Redesigning a minibinder against an ABM domain-containing protein

The target is an ABM domain-containing protein from Actinomycetes.

Target sequence: MTSAGSNEGGTVLELVVFRAKEGVTRERLLGTVDAVSEWARAQPGFVSRDLTYDAAGDRWVEMIWWTSTADAEASVKAAETSDLCAPMFALIDPESMLFLHGVPQIERVVA

Starting binder sequence: SEDFLEFGRVTLEDAERLLEKAKERGNEEAVKILERIIEKIKNKKIESVPTNMSGAFMLALMPFMTDEELNRILEKILERLDRYQ

Backbone model:
Amino acid sequence: MTSAGSNEGGTVLELVVFRAKEGVTRERLLGTVDAVSEWARAQPGFVSRDLTYDAAGDRWVEMIWWTSTADAEASVKAAETSDLCAPMFALIDPESMLFLHGVPQIERVVA
Amino acid sequence: SEDFLEFGRVTLEDAERLLEKAKERGNEEAVKILERIIEKIKNKKIESVPTNMSGAFMLALMPFMTDEELNRILEKILERLDRYQ
Repeated sequence: MTSAGSNEGGTVLELVVFRAKEGVTRERLLGTVDAVSEWARAQPGFVSRDLTYDAAGDRWVEMIWWTSTADAEASVKAAETSDLCAPMFALIDPESMLFLHGVPQIERVVA
Repeated sequence: SEDFLEFGRVTLEDAERLLEKAKERGNEEAVKILERIIEKIKNKKIESVPTNMSGAFMLALMPFMTDEELNRILEKILERLDRYQ
């Protein structure tokens, strides 16, 4: 049986794209990052987190890898009551949000 | 753009949890919209409605939405349900 060893750093991508609320600076949004990373590291199945910014669209792109869909879904439920996530969530424009979980269809291609 | 990119879904269970939370905070307009959403999900015998984010994440963000922001999101969901006539 094949293992998912080629994607040992995570088997499910959580992709979040959003704009911050009007008036929120990049500095204010970035000020919330460490608390969310602390929370994420404590969640079962967490692998890695990247947060990037698309200046042309004024959008943030968050990518979190999880070891399973179940762990990814449980983390969203846990975020509902997280004091560590709350400061970032308060800065998000909820009408701009795109959120999905993606399951890899190929082995990660690396240099 | 006003287009919903259909990256997420709201299930009947999600809609029922959202309704409970809307009632708790006294958002009467959201209650009315959610009751219609629930009715249409049941009448169309579908399992979920496409939206821009999962119902679980919508519940996580709900405390940080104004009533107006929530109402606009829910209106777009209802609009999508009407298209699937």

All structures and effects on binding described here are computed predictions, not measurements.

1. The prediction for R17->K + E69->D is a loss of binding, so the starting sequence remains the working design. In the binder's first helix, R17 forms a salt bridge with target E80 that lysine fails to keep. In the fourth helix, D69 still touches target P94 and avoids the acidic D93 and E95. The lost bridge may outweigh that relief.

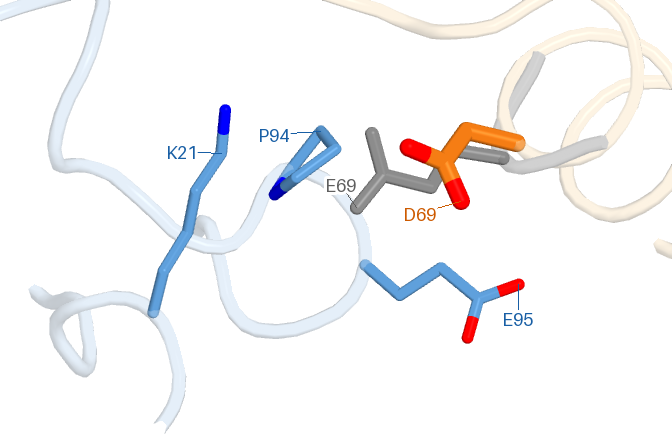
E69->D beside target K21, P94 and E95, with the old side chain gray, the new one orange and target residues blue. Here and below, any dashes link polar atoms that lie close in one sampled model; the description keeps to bonds found in a majority of the models.

2. The L61->F + F64->M variant has a lower estimated affinity than the working design. In the third helix, F61 reaches beyond target F89 to I92, P94 and M97. In the following loop, M64 still lies against target A86, F89 and A90, but the hydrogen bond from its backbone to target K21 disappears. Added contacts need not improve a design.

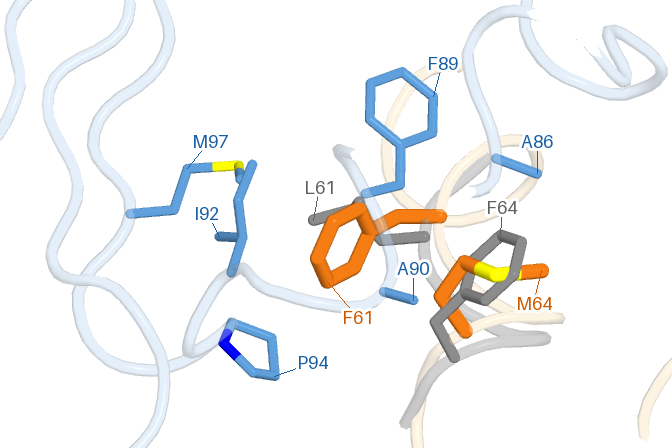
L61->F + F64->M with target A86, F89, A90, I92, P94 and M97.

3. Introducing F57->Y leaves predicted binding about the same, and the substitution is not kept. This third-helix ring sits against target V76, F89, M97 and F99. Tyrosine adds a hydrogen bond to target E14 but gives up F89, changes that may offset each other.

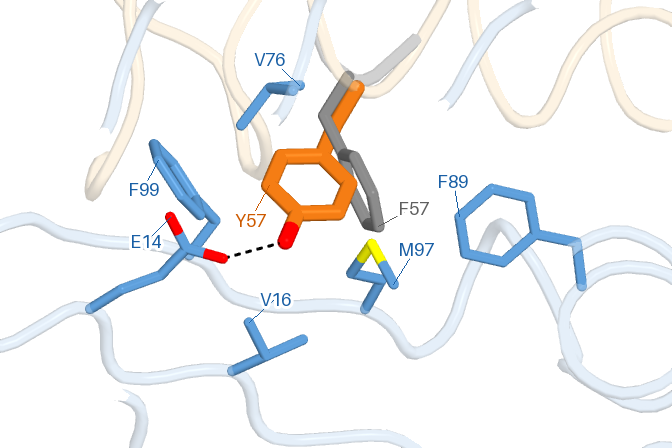
F57->Y among target E14, V76, F89, M97 and F99.

4. With M53->F + F64->L + R72->L, the interface is expected to be far worse. Beforehand, binder loop residue M53 touches target M97, F64 covers the target's F89 patch, and fourth-helix R72 pairs with target E95. The variant cannot be placed reliably, so its new contacts are unknown.

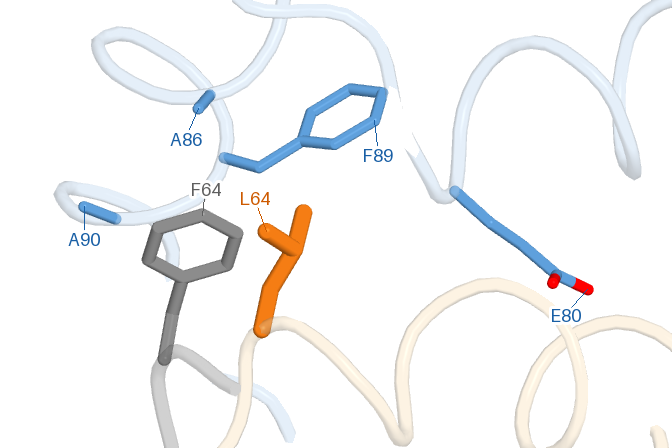
F64->L near target E80, A86, F89 and A90.

5. If the binder takes N52->F, the complex is predicted to form about as readily, and N52 stays. This loop asparagine hydrogen-bonds to the backbone of target M97 and pairs backbone to backbone with F99. Phenylalanine only grazes that region, and the contacts do not explain why losing both bonds costs so little.

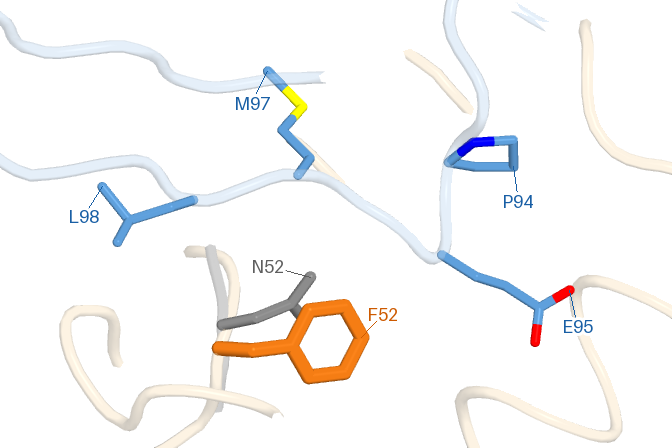
N52->F beside target P94, E95, M97 and L98.

6. The computed result for F64->L alone is a large loss of binding. Leucine still meets target A86, F89 and A90, and binder L59 gains contact with target E80, but the backbone bond to target K21 is gone. The broad phenyl ring may seat this loop against the target helix better than a branched side chain.

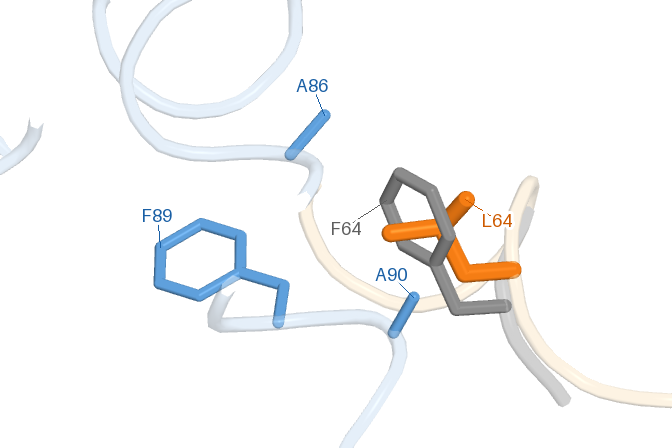
F64->L against target A86, F89 and A90.

7. Affinity for A56->F + E69->Y is estimated to fall far below that of the working design. Originally, third-helix A56 rests on target V76 and binder E69 on target P94. No dependable arrangement emerges for the variant. A ring may not fit in alanine's space, although either substitution could be responsible.

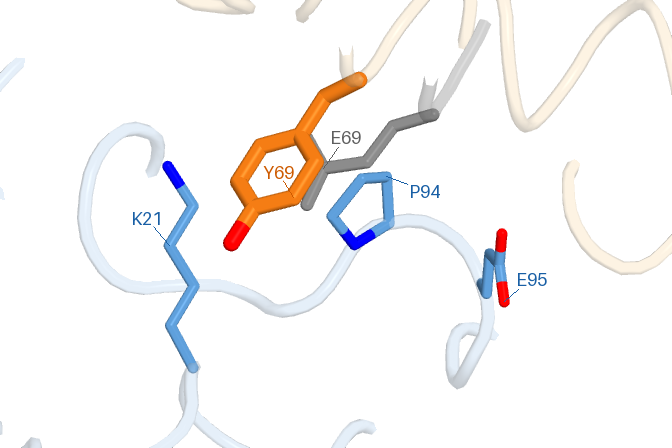
E69->Y near target K21, P94 and E95.

8. Together, N52->R + Y84->L improve predicted binding and become part of the working design. Arginine trades the hydrogen bonds of N52 for light contact along target residues E95 to F99, while position 84, near the binder's end, has no lasting contact before or after. A positive charge may suit the acidic surroundings of target E95, but neither substitution is tested alone.

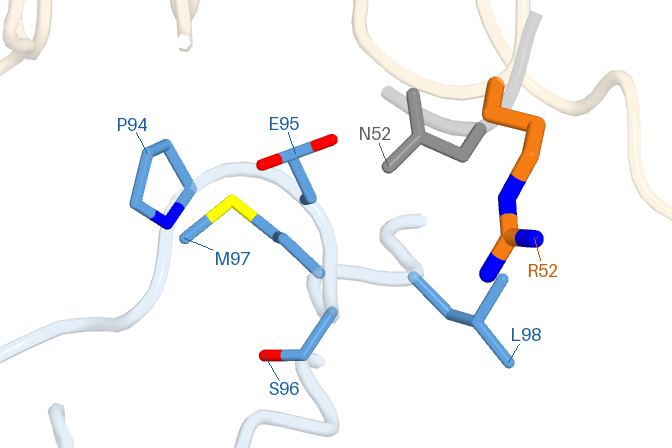
N52->R alongside target P94, E95, S96, M97 and L98.

9. The modelled interface for L5->V + R52->W is far worse than the working design's. Binder loop position 5 skims target L98 either way. W52 lies on target M97 and hydrogen-bonds to the backbones of P94 and F99. These seemingly useful contacts do not account for the loss.

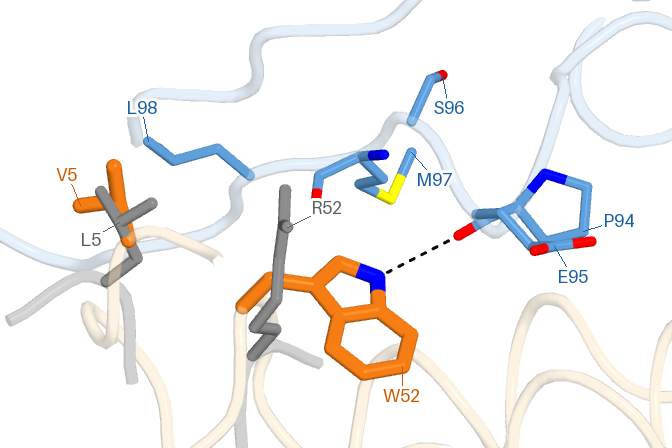
L5->V + R52->W with target P94, E95, S96, M97 and L98.

10. With F57->M, the complex is expected to form more readily, and the substitution is carried forward. Methionine touches the same target residues as the ring it replaces: V76, M97 and F99. Its flexible chain may adapt better to this hydrophobic surface.

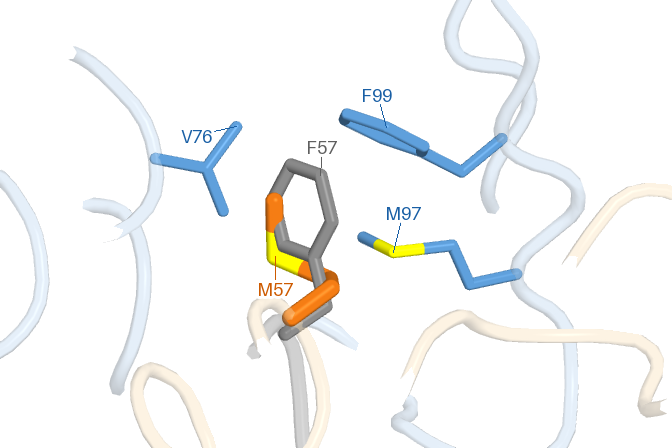
F57->M against target V76, M97 and F99.

11. The prediction for L61->N + F64->L + I73->M is a large loss of binding. In the working design, L61 touches target F89 and M97, and fourth-helix I73 touches target P94 and E95. The variant's placement is uncertain. F64->L is already costly alone, and a polar asparagine facing hydrophobic residues may add to the damage.

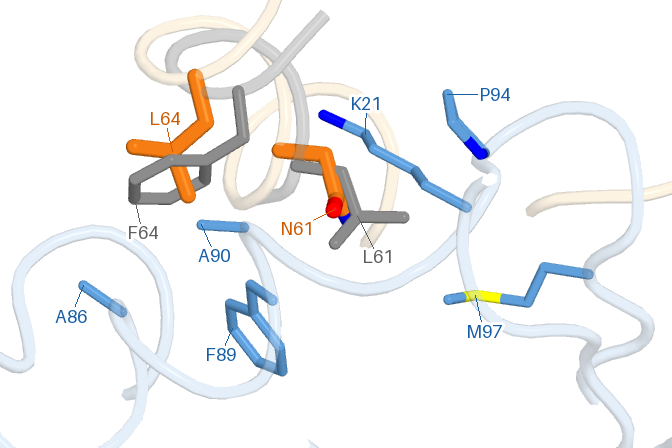
L61->N + F64->L among target K21, A86, F89, A90, P94 and M97.

12. The F7->Y + M57->Y + F64->L variant has a far lower estimated affinity. Beforehand, binder loop residue F7 covers target L98 and L100, but no trustworthy complex shows what either tyrosine does. Giving up both M57 and F64 could explain the result, so little is learned about position 7.

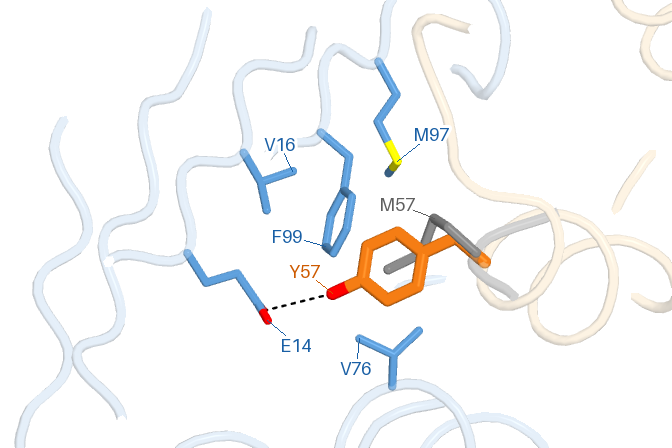
M57->Y near target E14, V16, V76, M97 and F99.

13. Introducing N27->D + R52->P + F64->H impairs predicted binding. Binder loop position 27 stays off the target, P52 pairs with the backbone of target F99, and H64 keeps phenylalanine's contacts, including the bond to target K21. Preserving that bond is evidently not enough here. Histidine's polarity or the loss of arginine may matter.

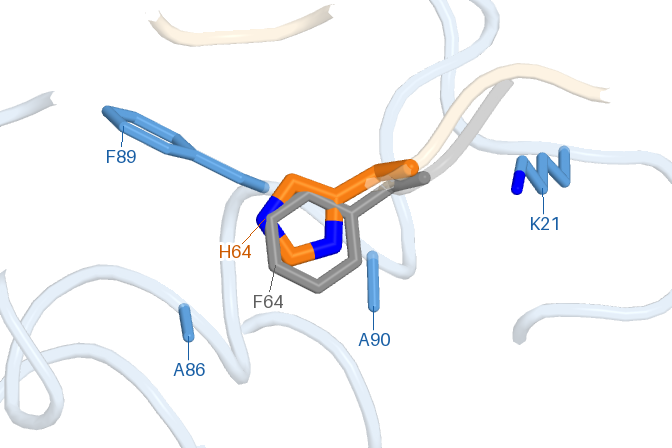
F64->H beside target K21, A86, F89 and A90.

14. The interface with M57->F + L81->A is computed to be worse. The restored ring adds target F89 to methionine's contacts, while fourth-helix position 81 has no stable target contact in either form. The result agrees with the preference for methionine in design 10, though L81->A may contribute.

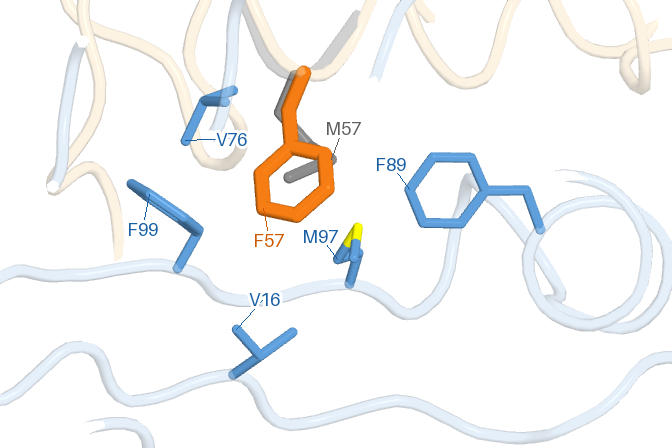
M57->F among target V16, V76, F89, M97 and F99.

15. After F4->D + G8->A + I77->V, the complex is predicted to form more readily, and all three enter the working design. A8, in the binder's first strand, brushes target F99, while loop residue D4 and fourth-helix V77 make no lasting target contact. Binder R52 gains a backbone hydrogen bond with target F99, and binder S54 settles against the same residue, suggesting a better fit along that target strand.

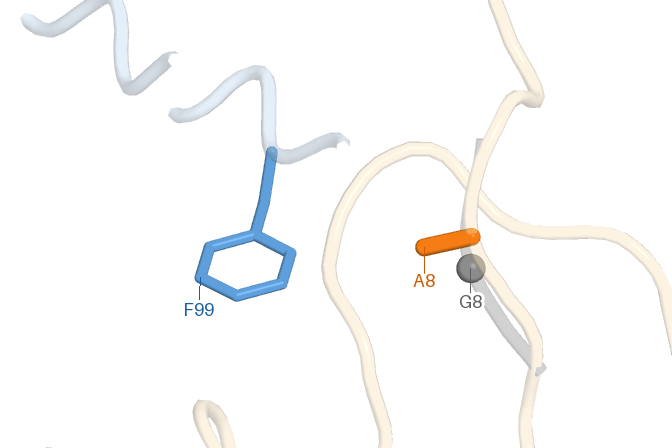
G8->A next to target F99.

16. The computed effect of the reversal A8->G is a loss of binding, which isolates a contribution from alanine. Both residues lightly touch target F99, but with glycine, binder F7 loses contact with target L98. Alanine's more restricted backbone may steady this part of the binder.

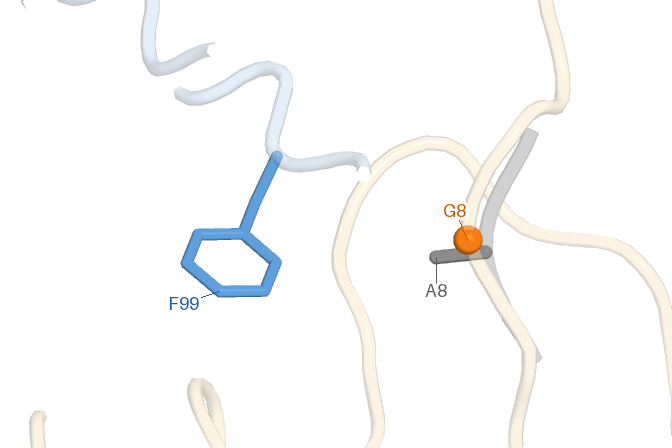
A8->G next to target F99.

17. Estimated affinity for M57->W + R72->Y is lower than the working design's. Tryptophan adds contacts with target V16 and F89, while tyrosine stays against target E95 but cannot form arginine's salt bridge. Excess bulk, the lost charge pair or both may be responsible.

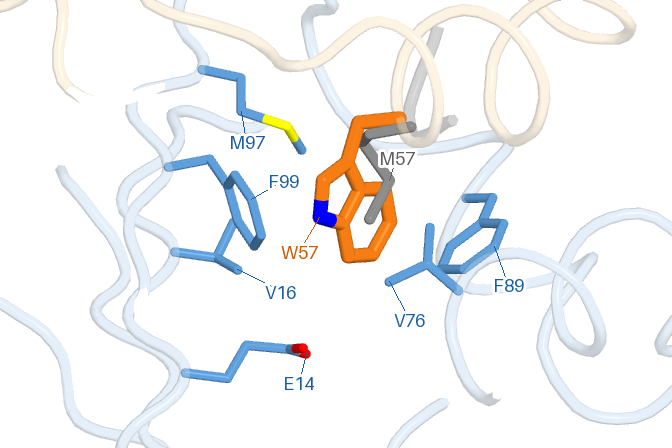
M57->W among target V16, V76, F89, M97 and F99.

18. In this binder, M62->I weakens predicted binding. Neither residue at this third-helix position holds a target contact, and binder L59 gains one with target E80. The contacts leave the loss unexplained, though isoleucine's branching near the backbone might disturb the helix.

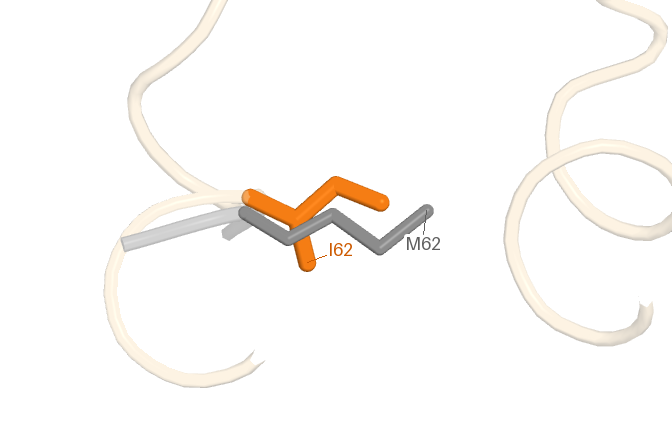
M62->I, with no target residue close enough to be drawn.

The best overall is design 15, which carries F4->D + G8->A + N52->R + F57->M + I77->V + Y84->L. It is predicted to bind far better than the starting binder, and its interface is modelled with confidence.

Final binder sequence: SEDDLEFARVTLEDAERLLEKAKERGNEEAVKILERIIEKIKNKKIESVPTRMSGAMMLALMPFMTDEELNRILEKVLERLDRLQ

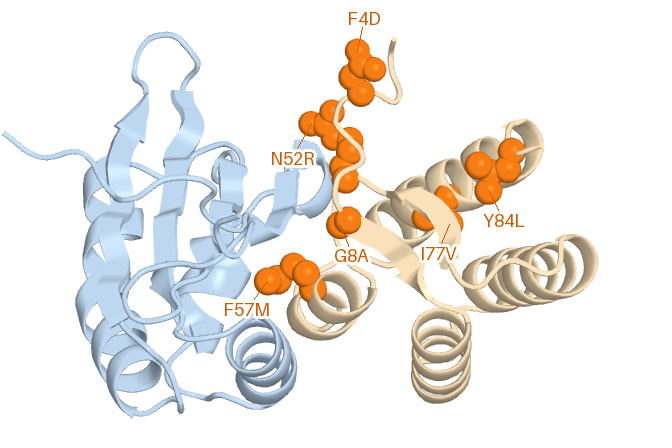
The final complex, with the target pale blue, the binder pale orange and side chains that differ from the start as orange spheres.

For this target, the predictions favor well-fitted hydrophobic side chains over sheer bulk. The clearest preferences in the binder are phenylalanine at 64 against target A86, F89 and A90, flexible methionine at 57 against target V76, M97 and F99, and alanine over glycine at 8 beside target F99. Methionine is also preferred to isoleucine at 62, despite making no steady contact.

Other preferences are less certain because they rest on combined substitutions. They point to keeping a small residue at binder position 56 against target V76, and nonpolar F7, L61 and I73 against target L98, F89 and P94, respectively. Arginines appear to suit positions 17 and 72, which form salt bridges with target E80 and E95, and position 52, whose backbone pairs with target F99.

The predictions argue against leucine at binder position 64, aromatic rings in place of M57, and choosing a substitution merely because it adds contacts or hydrogen bonds.